The target is a TipAS antibiotic-recognition domain-containing protein from Bacillota.

Target sequence: MDFKAFDTRKIDEYRKQAKEQWGQTPAWKEYEEKSKGRTKEDEKQLGNDIMQLFVEFGAMKEMDPASEEVQKQVAKLQQLITDTCYICTNEILFGLGQMYAAGGDFTTNIDAVGGEGTAVFSAEAIKIYCGK

Starting minibinder: NEKEKKVKKLKKQAEDIIKFVKKVKKDLKGNADKAEVFFFLMFFQQLFMPLLVELKKYSKNKKEFEKISKKLMKKMAKV

This is the structural model for those sequences.
């Protein structure tokens, strides 16, 4: 987290607890394979990369969400999740968009990064991308 | 039957993730910055969304899946 120092020790503790509870699920197994060899510095960069994606979505808020440029941004988000966590199908991606715009902390934190309305804009762009 | 057992198990796993997130959020209260929260949200997506999508495979029909997933998504949004 190059924007601000990010204490990965807390996240490592939570990840260990989560592994104890959900480590046998297919999703966790995909994550472990994708994260193999990942350093703490790589994880910091990953968090910054995701934040940057939403900074970029926020800068596009005045654009047509169906435009080629915005749809390429959605593809970047999908590819980042696929490369780093699990195969992010359009079905998963559509669900993520709904969660981003559902209100609560997901919406608040995305909007804090990209500006007000970023989460809703991202969700609309994602919905179009997934053919919904 | 086996599909019904799987749905029940996946629903329970999703509910347990919601409880886990509430616990972690409470632990982070007052000390999180934007980057820490964003990384936490991403980590959380790794656990929650794939379970919901897998639930679709085992749900009896589209209506059952939509009812369960909408309820879980609402619970998560309150966290």
């Amino acid at each position: 987290m190059d924007f601000k120092a990010f204490d990965t020790r807390k996240i490592d503790e939570y990840r260990k607890q989560a592994k104890e509870q959900w480590g046998q699920t297919p999703a966790w197994k995909e994550y472990e394979e994708k994260s193999k060899g990942r350093t703490k510095e790589d994880e910091k960069q990953l968090g910054n990369d995701i934040m940057q994606l939403f900074v970029e979505f926020g800068a596009m808020k005045e654009m047509d969400p169906a435009s080629e440029e915005v749809q390429k941004q959605v593809a970047k988000l999908q590819q980042l999740i696929t490369d780093t966590c699990y195969i992010c199908t359009n079905e998963i991606l559509f669900g993520l968009g709904q969660m981003y715009a559902a209100g609560g902390d997901f919406t608040t934190n995305i909007d804090a990064v990209g500006g007000e309305g970023t989460a809703v804009f991202s969700a609309e762009a994602i919905k179009i991308y997934c053919g919904k | 039957n086996e599909k019904e057992k799987k749905v029940k198990k996946l629903k329970k796993q999703a509910e347990d993730i919601i409880k886990f997130v509430k616990k972690v959020k409470k632990d982070l209260k007052g000390n999180a910055d934007k980057a820490e929260v964003f990384f936490f949200l991403m980590f959380f997506q790794q656990l929650f969304m794939p379970l919901l999508v897998e639930l679709k495979k085992y749900s009896k029909n589209k209506k059952e899946f939509e009812k369960i997933s909408k309820k879980l998504m609402k619970k998560m949004a309150k966290v």

The structures and binding effects described here are all computed estimates, which would need confirming by experiment.

The first candidate carries D33V, in a binder loop, and E36L, in helix 2. Following these mutations, the binder is predicted to hold the target about as tightly as the starting design. D33 only grazes the target's K4 and E36 has no steady partner, whereas V33 rests against target residues F6 and K44, and L36 against I11, E43 and K44. The added nonpolar contact brings no clear benefit, so the starting design remains the incumbent.

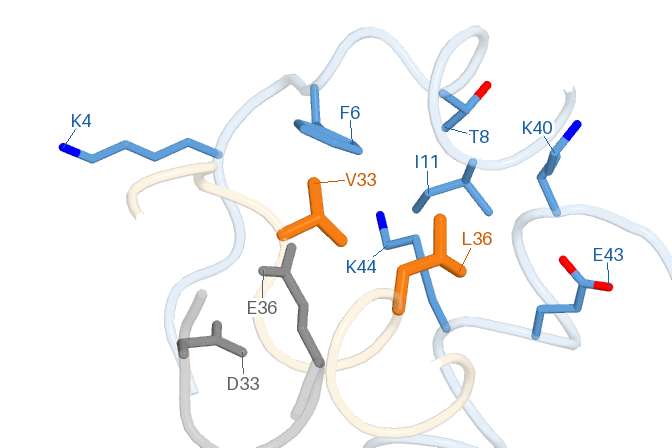
D33V and E36L near target residues F6, I11, E43 and K44, with old side chains in gray, new ones in orange and the target's in blue. These views use one predicted model apiece and draw its polar contacts as dashes; the text goes by what most predictions agree on, which may be fewer bonds.

Bearing Q46G and P50I in helix 2, the binder is expected to bind more strongly. Glycine gives up Q46's packing against the target's Y31 and C85, while isoleucine keeps proline's partners, A27 and Y86, and adds I92. Proline tends to strain a helix, so replacing it with a larger hydrophobic residue may help both backbone and packing, though glycine could also be making room. The two effects can't be separated, and both mutations enter the new incumbent.

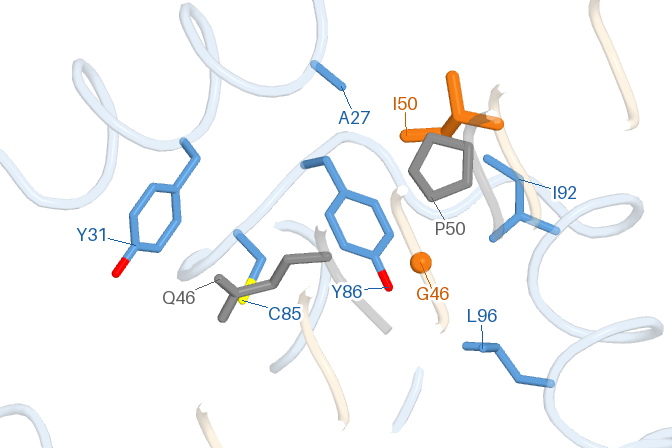
Q46G and P50I among target residues A27, Y31, C85, Y86 and I92.

With F38Q and F39L in place in helix 2, predicted binding falls. The binder's F38 lies against target residues I50, M51, F54, N109 and I110, of which glutamine retains only M51. Next door, leucine keeps the target's L46 but trades G47 and C85 for E43. Pulling an aromatic ring out of a largely hydrophobic patch is a plausible cause, although either mutation could contribute. Neither is kept.

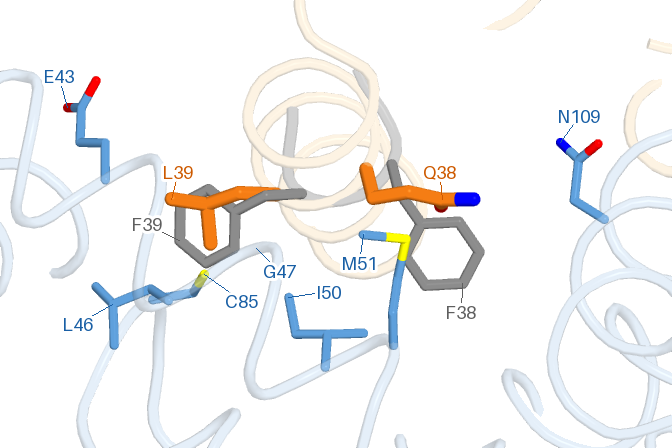
F38Q and F39L with target residues E43, L46, I50, M51 and N109.

The next mutant combines F40H in helix 2 with A77L in helix 3, and its modelled binding is diminished. F40 sits against the target's I11, Y14 and R15; histidine keeps I11 and hydrogen-bonds to R15, but leaves Y14. L77 reaches target residues Q98, M99 and A102, where alanine made little contact. These gains apparently fail to offset the losses, which include the binder's links to D7 and D105 on the target. The incumbent stays.

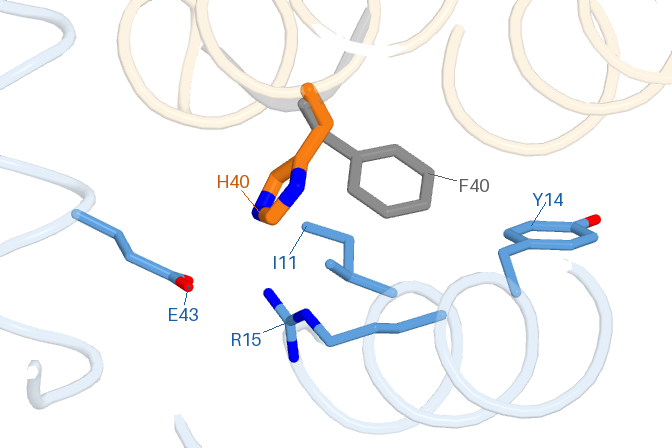
F40H beside target residues I11, Y14, R15 and E43.

K23R, in helix 1, is computed to be roughly binding-neutral. Lysine leans on the target's Y14, while arginine hydrogen-bonds to its Q17 instead. Elsewhere, the binder's L28 gains some packing and its F38 and L41 lose some. This looks like an even trade between long, positively charged side chains, and the incumbent keeps its lysine.

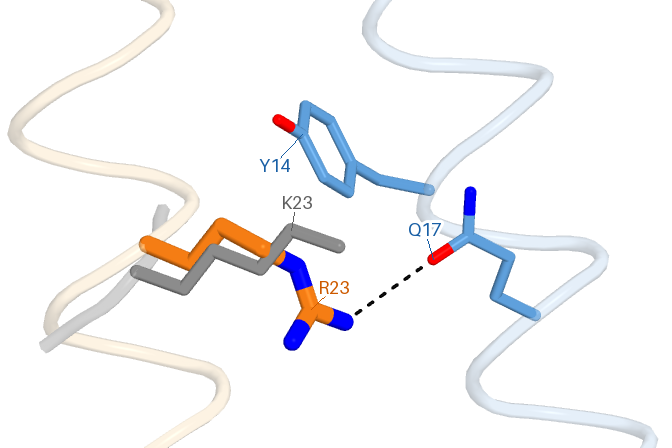
K23R with target residues Y14 and Q17.

Following F39M in helix 2, the binder is expected to bind about as tightly as the incumbent. Methionine preserves the contacts with target residues L46 and C85 and lets go of G47, while the binder's F43 slips away from C85. A flexible hydrophobic chain seems an adequate stand-in for the ring here, but the mutation is not carried forward.

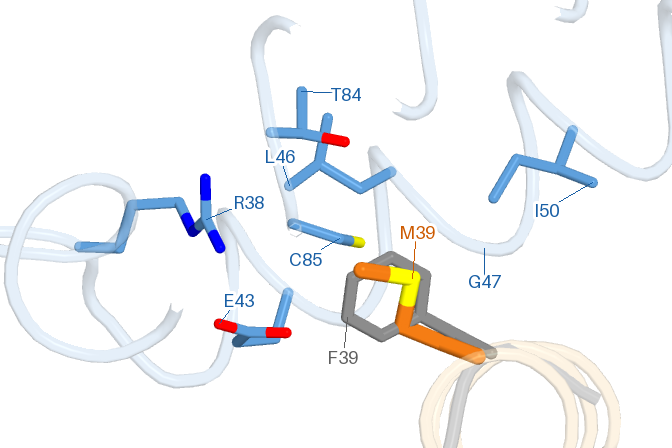
F39M near target residues L46, G47 and C85.

Bearing F39Q and L47M, both in helix 2, the binder has essentially unchanged predicted strength. Q39 still lies along the target's L46 and G47, swaps C85 for I50, and hydrogen-bonds to E43. M47 keeps leucine's contact with the target's W22 and extends to A27 and W28. Position 39 appears to accept a polar residue, at least in this pairing, which points to F38Q as the likelier problem in the earlier double mutant. The incumbent is unchanged.

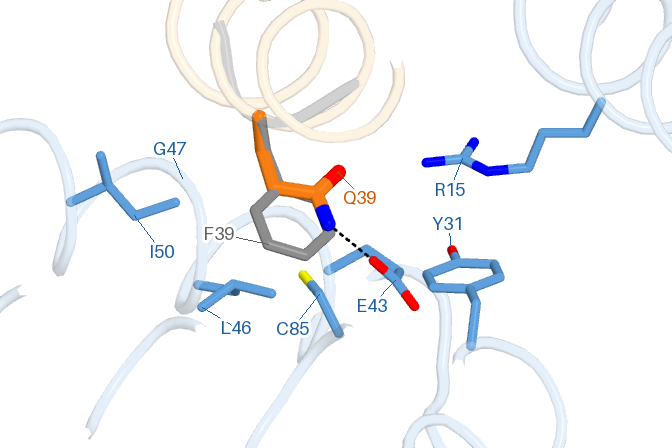
F39Q among target residues E43, L46, G47, I50 and C85.

With M42H in place in helix 2, modelled binding rises. Methionine touches the target's I50 and I81; histidine nestles against I81, Y100 and F106 and forms a hydrogen bond to Y100. The backbone at binder residues F43 and L47 also picks up hydrogen bonds to the target's Y86. This lone mutation earns the credit, probably because its ring can both pack among aromatic neighbors and partner a tyrosine hydroxyl. H42 joins the incumbent.

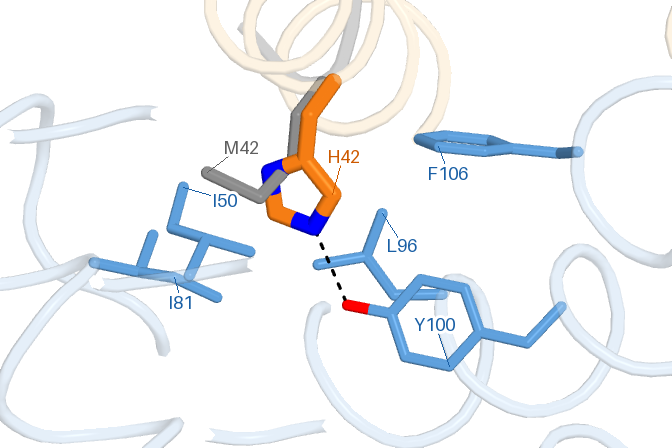
M42H surrounded by target residues I50, I81, L96, Y100 and F106.

In the helix 2 mutant carrying E36D and F43Y, predicted binding is sharply diminished. The shorter acid at position 36 moves from the target's I11 to its K44. Y43 retains phenylalanine's packing with target residues W28, Y31, C85 and Y86 and adds a hydrogen bond to the backbone of A27, but the binder's backbone bonds to Y86 disappear. Accommodating the hydroxyl may nudge the helix out of position, though E36D could share the blame. Both are dropped.

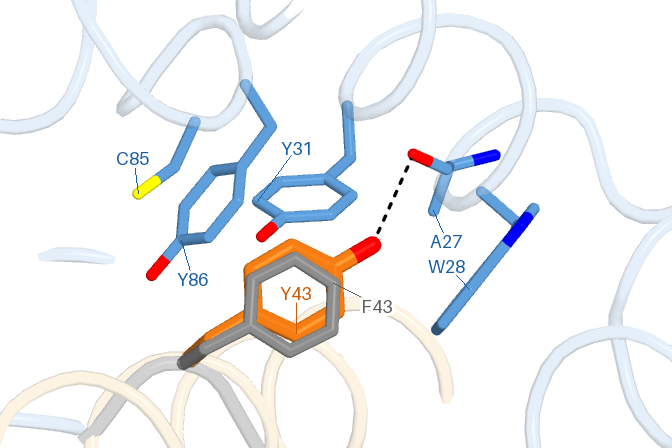
F43Y with target residues A27, W28, Y31, C85 and Y86.

Pairing A35Q with F38L in helix 2 is a loss for computed binding. Glutamine keeps alanine's contacts with the target's G47 and N48 and adds K44. Leucine holds on to target residues M51 and F106 and gains G47, but no longer reaches I50 or F54. Both candidates that replace F38 lose those partners, suggesting that this patch prefers a large ring, although neither tests it alone. The incumbent stands.

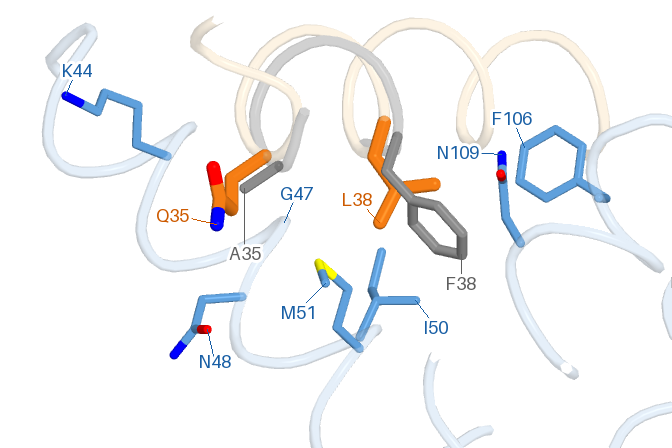
A35Q and F38L near target residues K44, G47, N48, I50, M51 and F106.

Following L47N in helix 2 and A77Q in helix 3, the binder is predicted to bind far less tightly. Asparagine abandons leucine's packing against the target's W22 and hardly engages anything else, and the backbone bonds from binder positions 43 and 47 to the target's Y86 vanish. Q77 does gain packing and a hydrogen bond to the backbone of the target's A102. A short polar residue facing tryptophans is the likelier culprit, but both mutations are discarded.

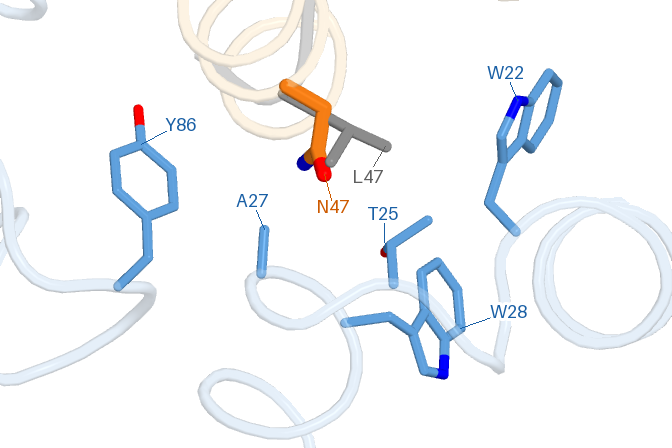
L47N beside target residues W22, T25, A27, W28 and Y86.

Bearing K25S in helix 1 and A35G in helix 2, the binder is expected to bind with much the same strength. Serine forfeits the salt bridge to the target's D105, and glycine only brushes target residues G47 and N48, where alanine rested. Those interactions seem to contribute little, as often happens with salt bridges that compete with water. The incumbent retains K25 and A35.

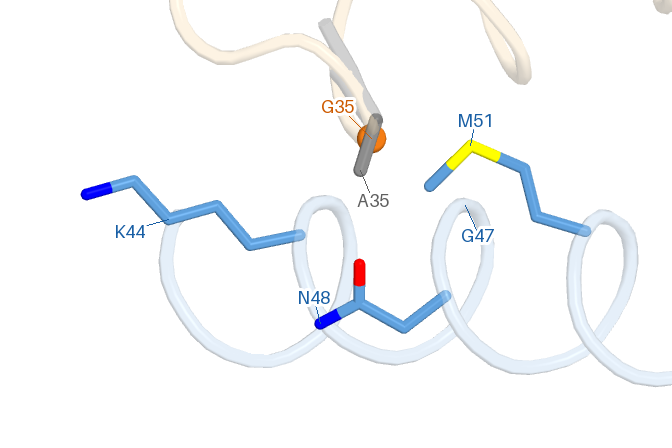
A35G opposite target residues K44, G47, N48 and M51.

With A32L and D33E in place in the loop before helix 2, computed binding falls steeply. A32 touches the target's D7 and bonds to it through the backbone; leucine turns to the target's I11 instead, and binder residues E36 and F40 lose their hold on I11. The bond from the binder's F43 backbone to the target's Y86 goes too. The bulky leucine may be displacing its neighbors, at a cost that E33's new salt bridge with the target's K44 cannot cover. Neither mutation is adopted.

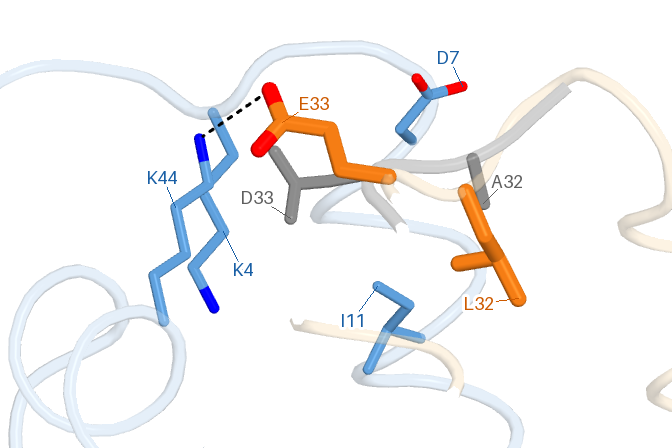
A32L and D33E with target residues K4, D7, I11 and K44.

Another mutant pairs F20Y in helix 1 with F40L in helix 2, and its modelled binding is greatly diminished. F20 spans the target's Y14, A18 and W22, but tyrosine keeps only Y14. Leucine merely skims the target's I11, where F40 covered I11, Y14 and R15. Both sites shed packing against the same stretch of target, so either could be responsible. The incumbent keeps both phenylalanines.

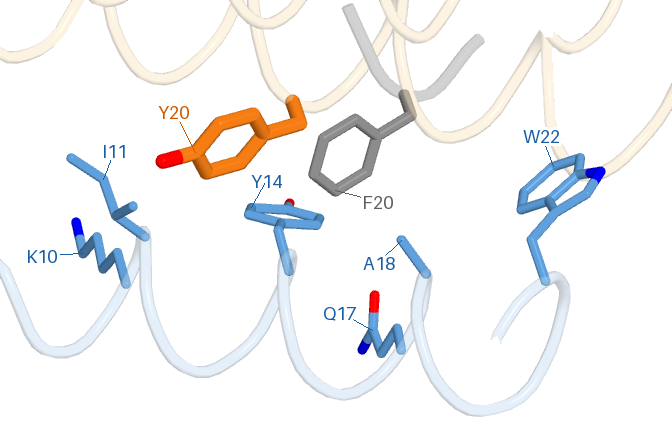
F20Y near target residues Y14, Q17, A18 and W22.

D16N in helix 1, together with Q45R in helix 2, is a gain for predicted binding. N16 loses aspartate's hydrogen bond to the target's Q21, and R45 lies against the same target residues as glutamine, M99 and F106, so the local contacts don't explain the result. The pair makes the binder more positive, which might suit acidic target residues. Subtle repacking could also help, since the binder's H42 now reaches the target's I50 and L96. Both mutations pass into the incumbent.

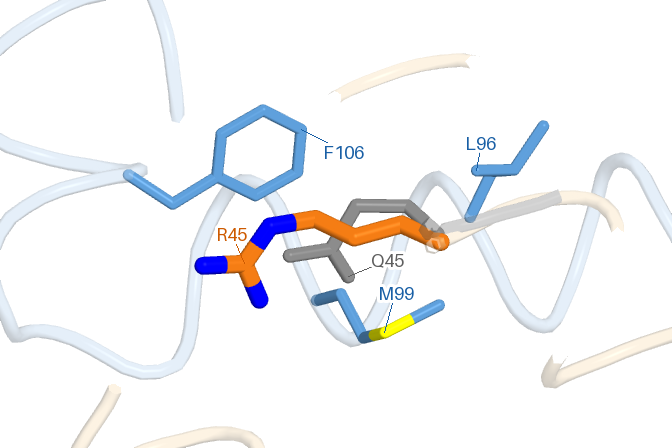
Q45R alongside target residues L96, M99 and F106.

Following V24M in helix 1 and F39D in helix 2, the binder is expected to bind about as tightly as the incumbent. M24 touches the target's Y14, just as valine does. D39 contacts target residues G47 and I50, leaves L46 and C85, and brings its negative charge close to that of E43. That even this seems tolerated suggests position 39 is forgiving, but the incumbent is not replaced.

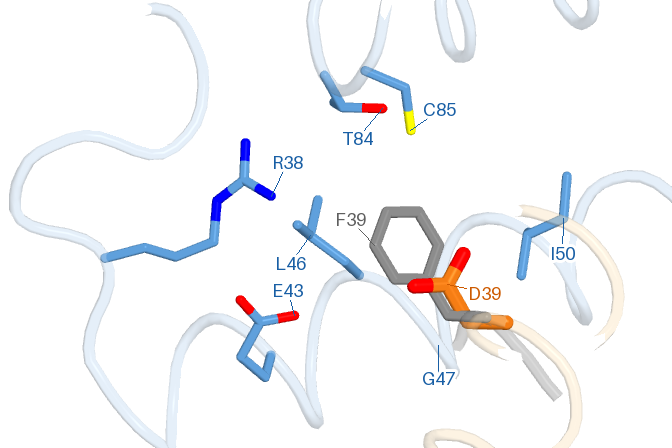
F39D among target residues E43, L46, G47, I50 and C85.

The best design overall carries D16N, M42H, Q45R, Q46G and P50I, and is predicted to bind far better than the starting design, with a confidently modelled interface.

Final sequence: NEKEKKVKKLKKQAENIIKFVKKVKKDLKGNADKAEVFFFLHFFRGLFMILLVELKKYSKNKKEFEKISKKLMKKMAKV

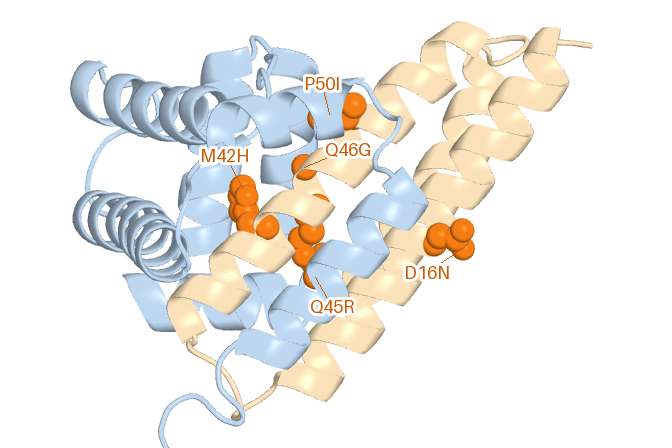
The whole final complex, with the target in pale blue, the binder in pale orange and the side chains that differ from the start as orange spheres.

So what does this target want? The predictions favor a largely hydrophobic helix 2, supported by helix 1. The clearest single preference is histidine at binder position 42, which packs among nonpolar and aromatic residues while hydrogen-bonding to the target's Y100. They also favor isoleucine at 50 together with glycine at 46, and arginine at 45 together with asparagine at 16, each supported only as a pair.

The paired mutations further suggest keeping phenylalanine at binder position 38, against the target's I50, M51 and F54; at 20 and 40, around its Y14; and at 43, beside its W28, Y31 and Y86. Position 47 appears to need a hydrophobic residue such as leucine or methionine facing the target's W22. Binder positions 23, 24, 25 and especially 39 look more permissive.

The predictions argue against shrinking those anchors or making them more polar, and perhaps against bulk at binder position 32. They also favor protecting the backbone hydrogen bonds to the target's Y86, since every candidate that loses them has much weaker modelled binding. Extra contacts at positions 33 and 77 do not rescue any candidate whose main packing is disturbed.